The target is a DUF2508 family protein from unclassified Lachnospiraceae, possibly a single domain of it.

Target sequence: MIFSSRGKKEQALPCFQNDVRAELTELKQRMNEAYARLDYTTDPMLIDSCIYEINATSLRYEYLLGQLKKL

Starting nanobody, numbered sequentially along the chain: DVQLVESGGGLVQAGGSLRLSCAASGFISRILYMYWGRQAPGKGREWVSGIKVSSGKTAYASSVKGRFTISRDNAKNTLYLQMNNLKPEDTALYYCVKLALRLDEDGEDEILYFYWGQGTQVTVSS

Predicted complex (target, then binder):
Amino acid sequence: MIFSSRGKKEQALPCFQNDVRAELTELKQRMNEAYARLDYTTDPMLIDSCIYEINATSLRYEYLLGQLKKL
Amino acid sequence: DVQLVESGGGLVQAGGSLRLSCAASGFISRILYMYWGRQAPGKGREWVSGIKVSSGKTAYASSVKGRFTISRDNAKNTLYLQMNNLKPEDTALYYCVKLALRLDEDGEDEILYFYWGQGTQVTVSS
């Protein structure tokens, strides 16, 4: 895994693609965990927090997946 | 793209009732959770009431408990909100949301996805 510069540019190196795929897996885990908390929670503020977290992680997931497809 | 469409809003006097409906323009598979939110002028969004599809369990914000009832049509998962004993502070744009499992753009994994409505205005006059 080689990074020649920090994070400003999309890179075509195979190890960069694997790092993005690892992040996609992590984001999927985070959204599923937030949904699991939503299943247990009855407090309105905590429900809102779970909803915002799921939405944010889902949007980032789709963004990164779209970037990977451009490579 | 499937769109959610709310209906049933309007102007009502304090103490009155309204029934909101939320329909989808197409089929949404694997719906897990559905809820109503509201946004009053100059304020942030507020979760109002939700229903967990698998269990049918419902929950309500303390400000509406005992006055509002969430329900659904099991066949189509059309979402409803019966609002009784309405107060001026209930004035807001009411929107529905459905959370579903959906295949990602690559078609390889399922992820959680929100479908949003644009909302229906509820105005409660004193």

All structures and outcomes here are computed rather than measured, with each effect read from a comparison of predicted interfaces.

What does I111→R do in the binder's CDR3, where isoleucine lies against target M31, Y61 and E62?

Result: Predicted binding is far weaker. Arginine forms a salt bridge with target E62 but leaves M31, and binder D104 loses target Y61. The new charge pair probably cannot make up for these losses.

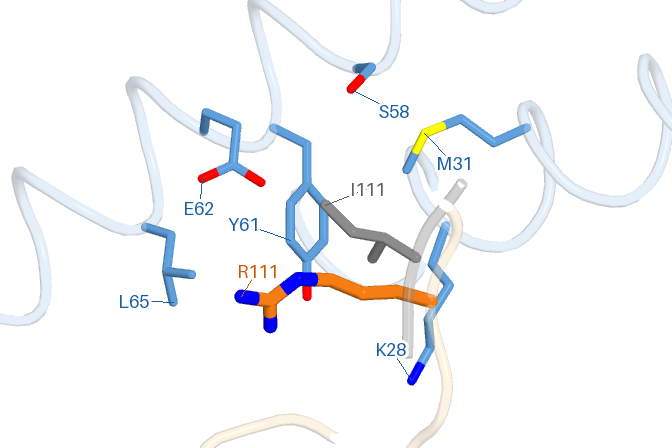
I111→R beside target M31, Y61 and E62, with the old side chain gray, the new one orange and target residues blue. In every panel, a dashed line is a polar contact in that particular model; the text follows the consensus of the predictions, so the two can differ.

What if I111→L is paired with D104→P, replacing a CDR3 aspartate that hydrogen-bonds to target Y61 and touches L65?

Result: The mutant ranks worse. Leucine keeps target M31 and Y61 and trades E62 for K28, while proline makes no lasting contact. Either replacement could be responsible.

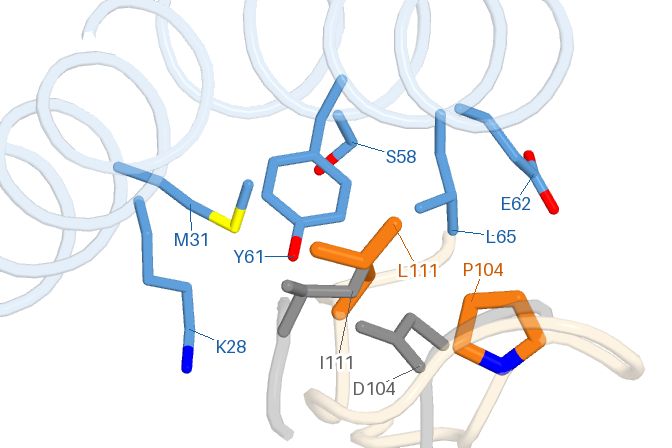
D104→P and I111→L near target M31, Y61 and L65.

How do Y33→H and Y35→F fare in CDR1, where the tyrosines meet target L38 and I51, respectively?

Result: The modelled interface deteriorates. Both contacts survive, and histidine adds a hydrogen bond to target Y35. Binder L112 loses its backbone hydrogen bond to target S58, which may contribute.

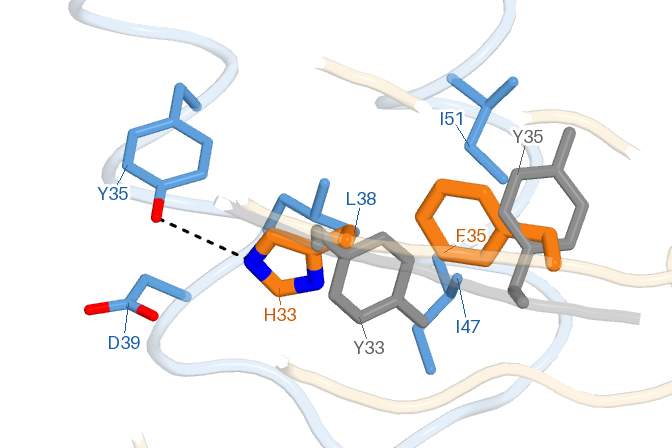
Y33→H and Y35→F with target Y35, L38 and I51.

What happens when I111→L accompanies F114→Y, at a CDR3 ring resting on target I51, I54 and N55?

Result: This mutant scores far below the reference and cannot be placed reliably on the target. Leucine allowed a pose earlier, so the added hydroxyl may be crowding the site, though that is untested alone.

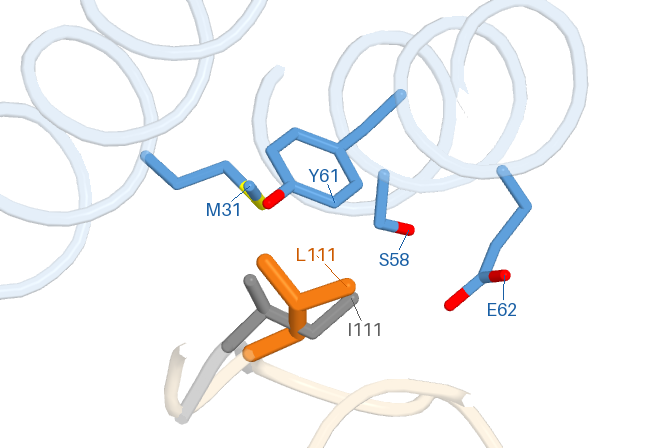
I111→L with target M31, Y61 and E62.

And L32→I with D104→T, changing a CDR1 contact to target Y35 and the hydrogen bond to target Y61?

Result: The design is predicted to bind worse. Both new side chains keep the packing, but threonine lacks the hydrogen bond, and binder D106 loses its salt bridge to target K69. Binder D109 now bonds to Y61, apparently without compensating.

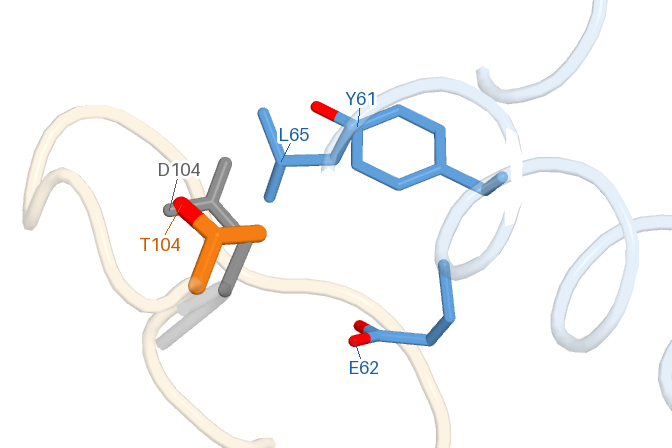
D104→T with target Y61, E62 and L65.

What follows from L99→V and D109→N in CDR3, where leucine touches target Y35 and I54 and aspartate pairs with target K28?

Result: Predicted binding is weaker. The shorter valine no longer holds contact with the target, and asparagine reduces the salt bridge to a hydrogen bond. Either loss is a plausible cause.

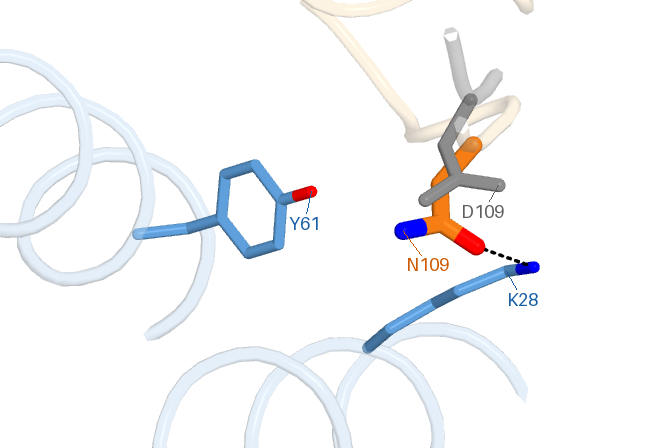
D109→N with target K28 and Y61.

How about L32→R and L112→I? Both leucines touch target Y35, and L112, in CDR3, also meets target M31 and I54 and bonds to S58 through its backbone.

Result: The ranking is essentially unchanged, and the reference stays. Isoleucine preserves all those contacts, as suits a similar hydrophobic side chain, and arginine still lies against target Y35, adding a backbone hydrogen bond.

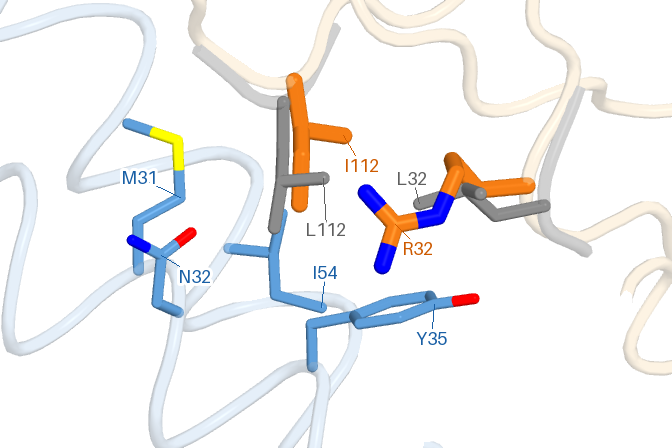
L32→R and L112→I with target M31, Y35 and I54.

What comes of S55→N, at a CDR2 position without stable contact, plus F114→V, removing the ring against target I51, I54 and N55?

Result: The modelled interface improves, and this mutant becomes the reference. Valine keeps target I54 and N55, while the new asparagine stays unengaged. Binder R45 and Y113 gain hydrogen bonds to target Y52 and E62, respectively. A smaller residue at 114 may let the binder settle differently, but neither replacement is isolated.

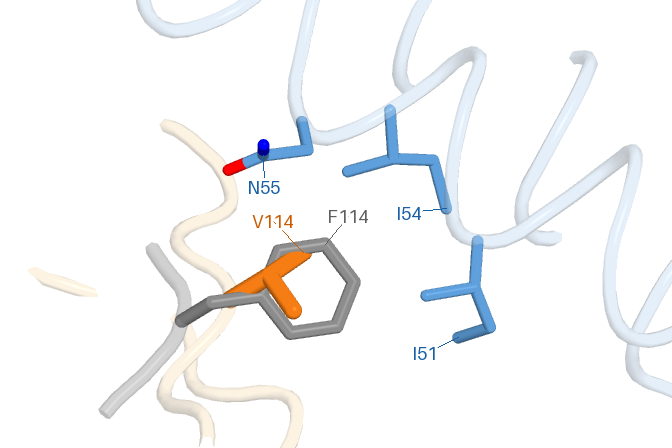
F114→V with target I51, I54 and N55.

What is the effect of D106→L, where the CDR3 aspartate touches target L65 and forms a salt bridge with K69?

Result: The mutant scores level with the reference and is not kept. Leucine rests against both residues, and binder E108 pairs with target R21. These gains may offset the lost bridge.

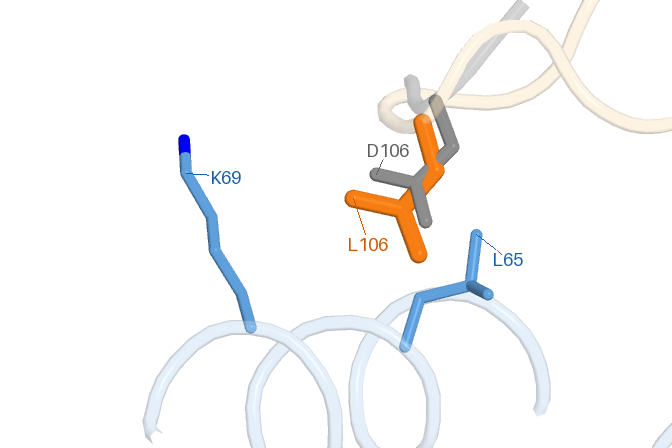
D106→L with target L65 and K69.

What if that aspartate takes D106→E alongside L112→P, altering the leucine against target M31, Y35, I54 and S58?

Result: The design is predicted to bind far worse. Glutamate retains the bridge to target K69, but proline keeps only M31. Having a compact ring and no backbone NH, proline is the likelier culprit.

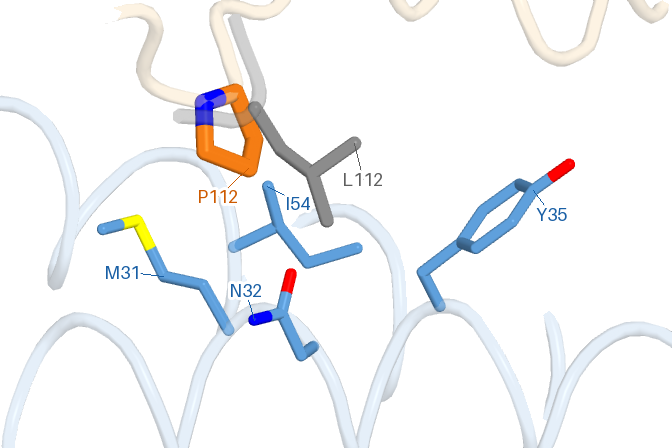
L112→P with target M31, Y35 and I54.

How do D104→I and D106→A fare, replacing the aspartates that bond to target Y61 and K69?

Result: This pair scores below the reference. Isoleucine touches target Y61 and L65 but cannot hydrogen-bond through its side chain, and alanine loses contact. Binder Y113 also leaves target E62, so the cost may be shared.

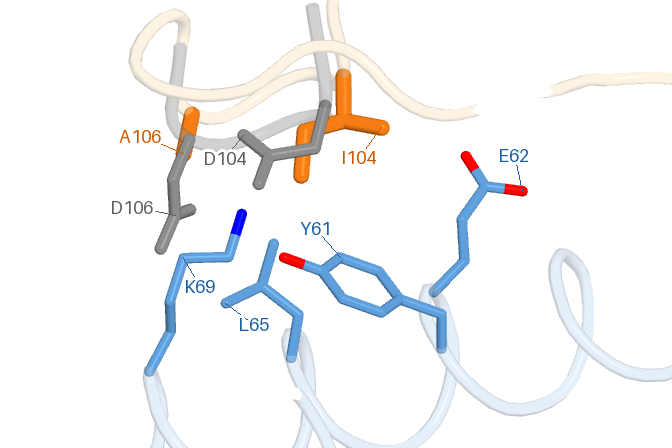
D104→I and D106→A with target Y61, L65 and K69.

What do L99→T and D104→S do, given that leucine meets target Y35 and I54, and aspartate target Y61 and L65?

Result: The modelled interface deteriorates sharply. Both small polar residues merely graze the target, binder L112 loses target I54, and the salt bridges to target K69 disappear. CDR3 probably loses support at two points.

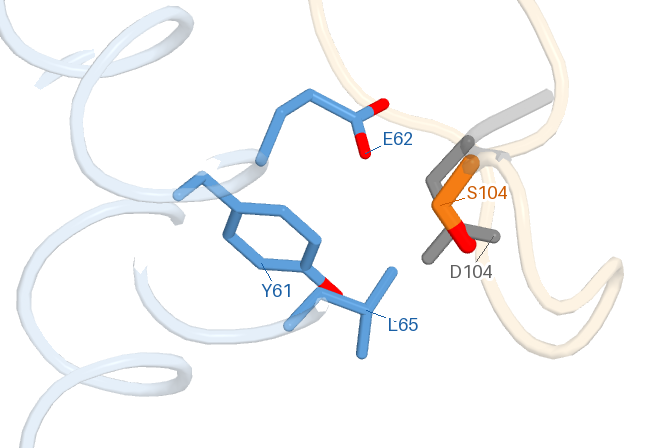
D104→S with target Y61, E62 and L65.

What about Y35→H alone, at the CDR1 tyrosine that touches target I51?

Result: Predicted binding is stronger, and the replacement is carried forward. Histidine only brushes target D48 and I51, and binder K52 loses a salt bridge to target D39. However, framework W116 now contacts and hydrogen-bonds to target N55, so the smaller ring may permit a closer fit nearby.

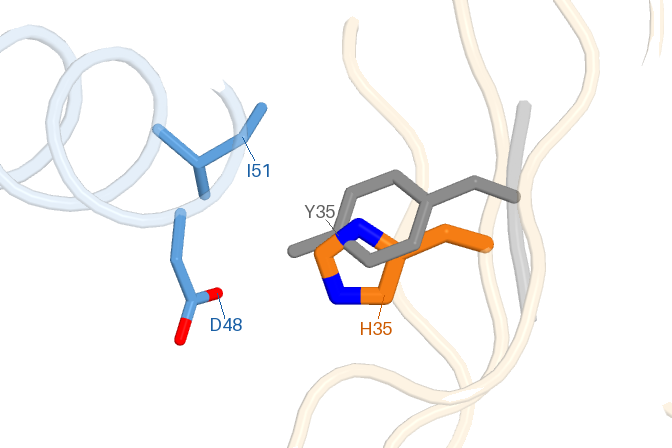
Y35→H with target D48 and I51.

What happens with H35→A at that lightly touching histidine, together with L99→Y at the leucine against target Y35 and I54?

Result: The mutant ranks far worse, and no dependable pose emerges. Tyrosine might be too bulky or alanine might leave a gap, but there are no contacts to judge by.

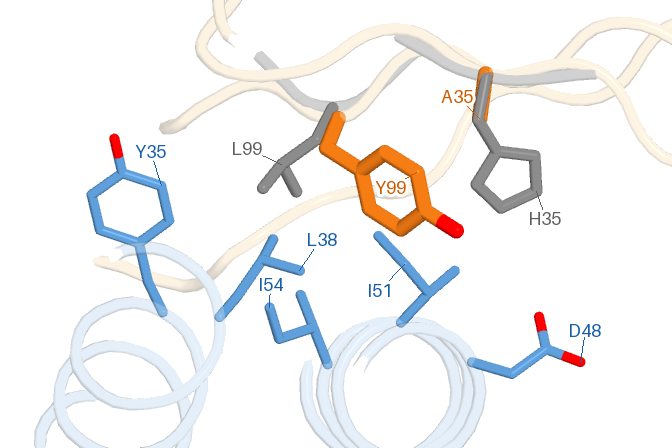
H35→A and L99→Y, laid onto the earlier design's pose, with target Y35, I51 and I54.

How does D106→L fare with L101→I? In this reference, D106 touches only target L65, and L101, also in CDR3, has no persistent contact.

Result: The design is predicted to bind better and becomes the reference. Leucine meets target L65 and K69, isoleucine stays unengaged, and binder S54 gains a hydrogen bond to target D39. Leucine has no salt bridge to displace this time, which may explain the difference from its earlier test, although L101→I could also help by shaping the loop.

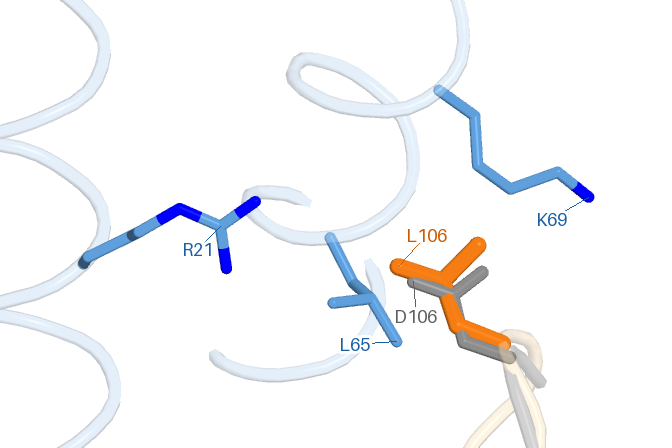
D106→L with target R21, L65 and K69.

What does L112→P do by itself, where leucine now contacts target M31, Y35 and I54?

Result: Predicted binding is much weaker. Proline keeps target M31 and I54 but loses Y35. This reference already lacks the backbone bond to target S58, so reduced packing or a distorted loop is the more likely reason.

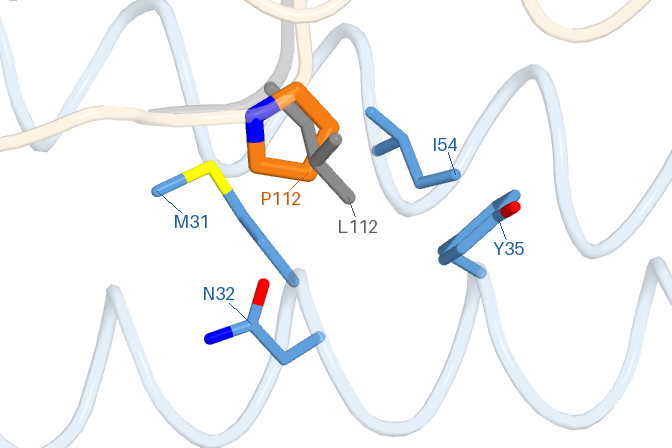
L112→P with target M31, Y35 and I54.

And D109→N by itself, at the aspartate paired with target K28?

Result: The ranking holds steady, and the reference is retained. Asparagine hydrogen-bonds to target Y61 instead. The salt bridge seems dispensable, which points to L99→V as the cause of the earlier pair's decline.

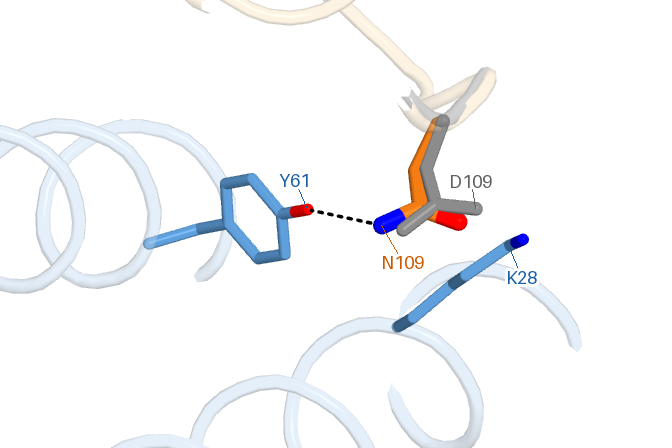
D109→N with target K28 and Y61.

What follows from Y33→F and K52→R? The tyrosine now touches target L38, I47 and I51, and the CDR2 lysine bonds to the backbone of target D39 and T41.

Result: The modelled interface is about as good as before, and the pair is not adopted. Phenylalanine keeps all three contacts, while arginine bonds to the backbone of target L38 and T41. Both appear to preserve the chemistry needed here.

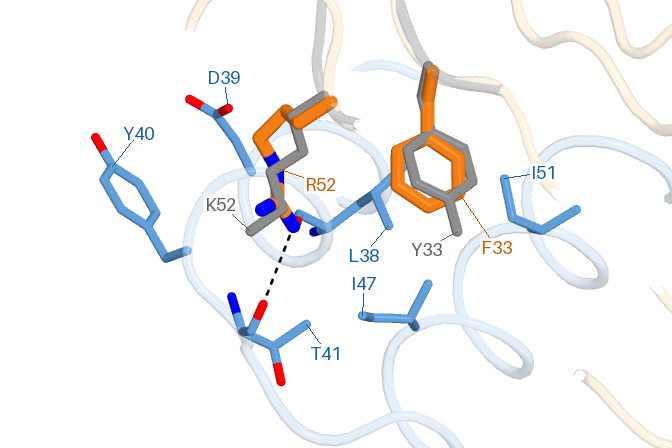
Y33→F and K52→R with target L38, D39, T41, I47 and I51.

The best design overall carries Y35→H, S55→N, L101→I, D106→L and F114→V. It ranks far better than the start and has a confidently predicted interface.

Final sequence: DVQLVESGGGLVQAGGSLRLSCAASGFISRILYMHWGRQAPGKGREWVSGIKVSNGKTAYASSVKGRFTISRDNAKNTLYLQMNNLKPEDTALYYCVKLAIRLDELGEDEILYVYWGQGTQVTVSS

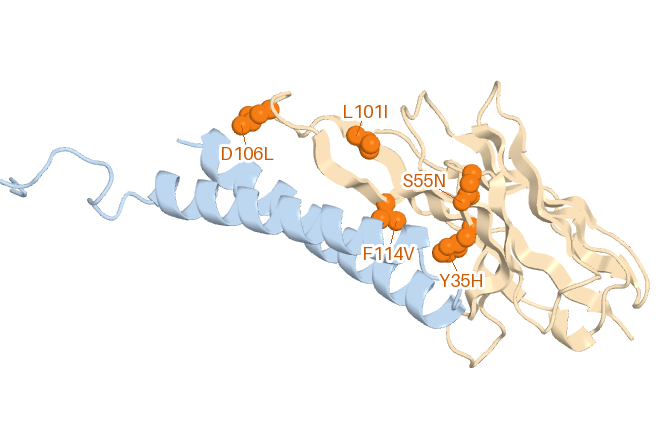
The final complex, with the target pale blue, the binder pale orange and side chains that differ from the start as orange spheres.

The predictions favor hydrophobic CDR3 side chains against the target's helical surface at M31, Y35, I54 and Y61: leucine at binder 99, isoleucine at 111, and leucine or isoleucine at 112. They also favor aspartate at binder 104 for target Y61, since every mutant replacing it ranks worse, though always with a second change. Target L38, I47 and I51 suit an aromatic ring at binder 33, and the backbone around target T41 suits lysine or arginine at binder 52.

Smaller residues feature in the gains near target I51 and N55: histidine at binder 35 and, as part of a pair, valine at 114. Leucine suits binder 106, and the salt bridges from 106 and 109 appear replaceable. The clearest things to avoid are arginine at binder 111 and proline at 112. On evidence from paired replacements, the predictions also disfavor valine, threonine or tyrosine at 99 and tyrosine at 114.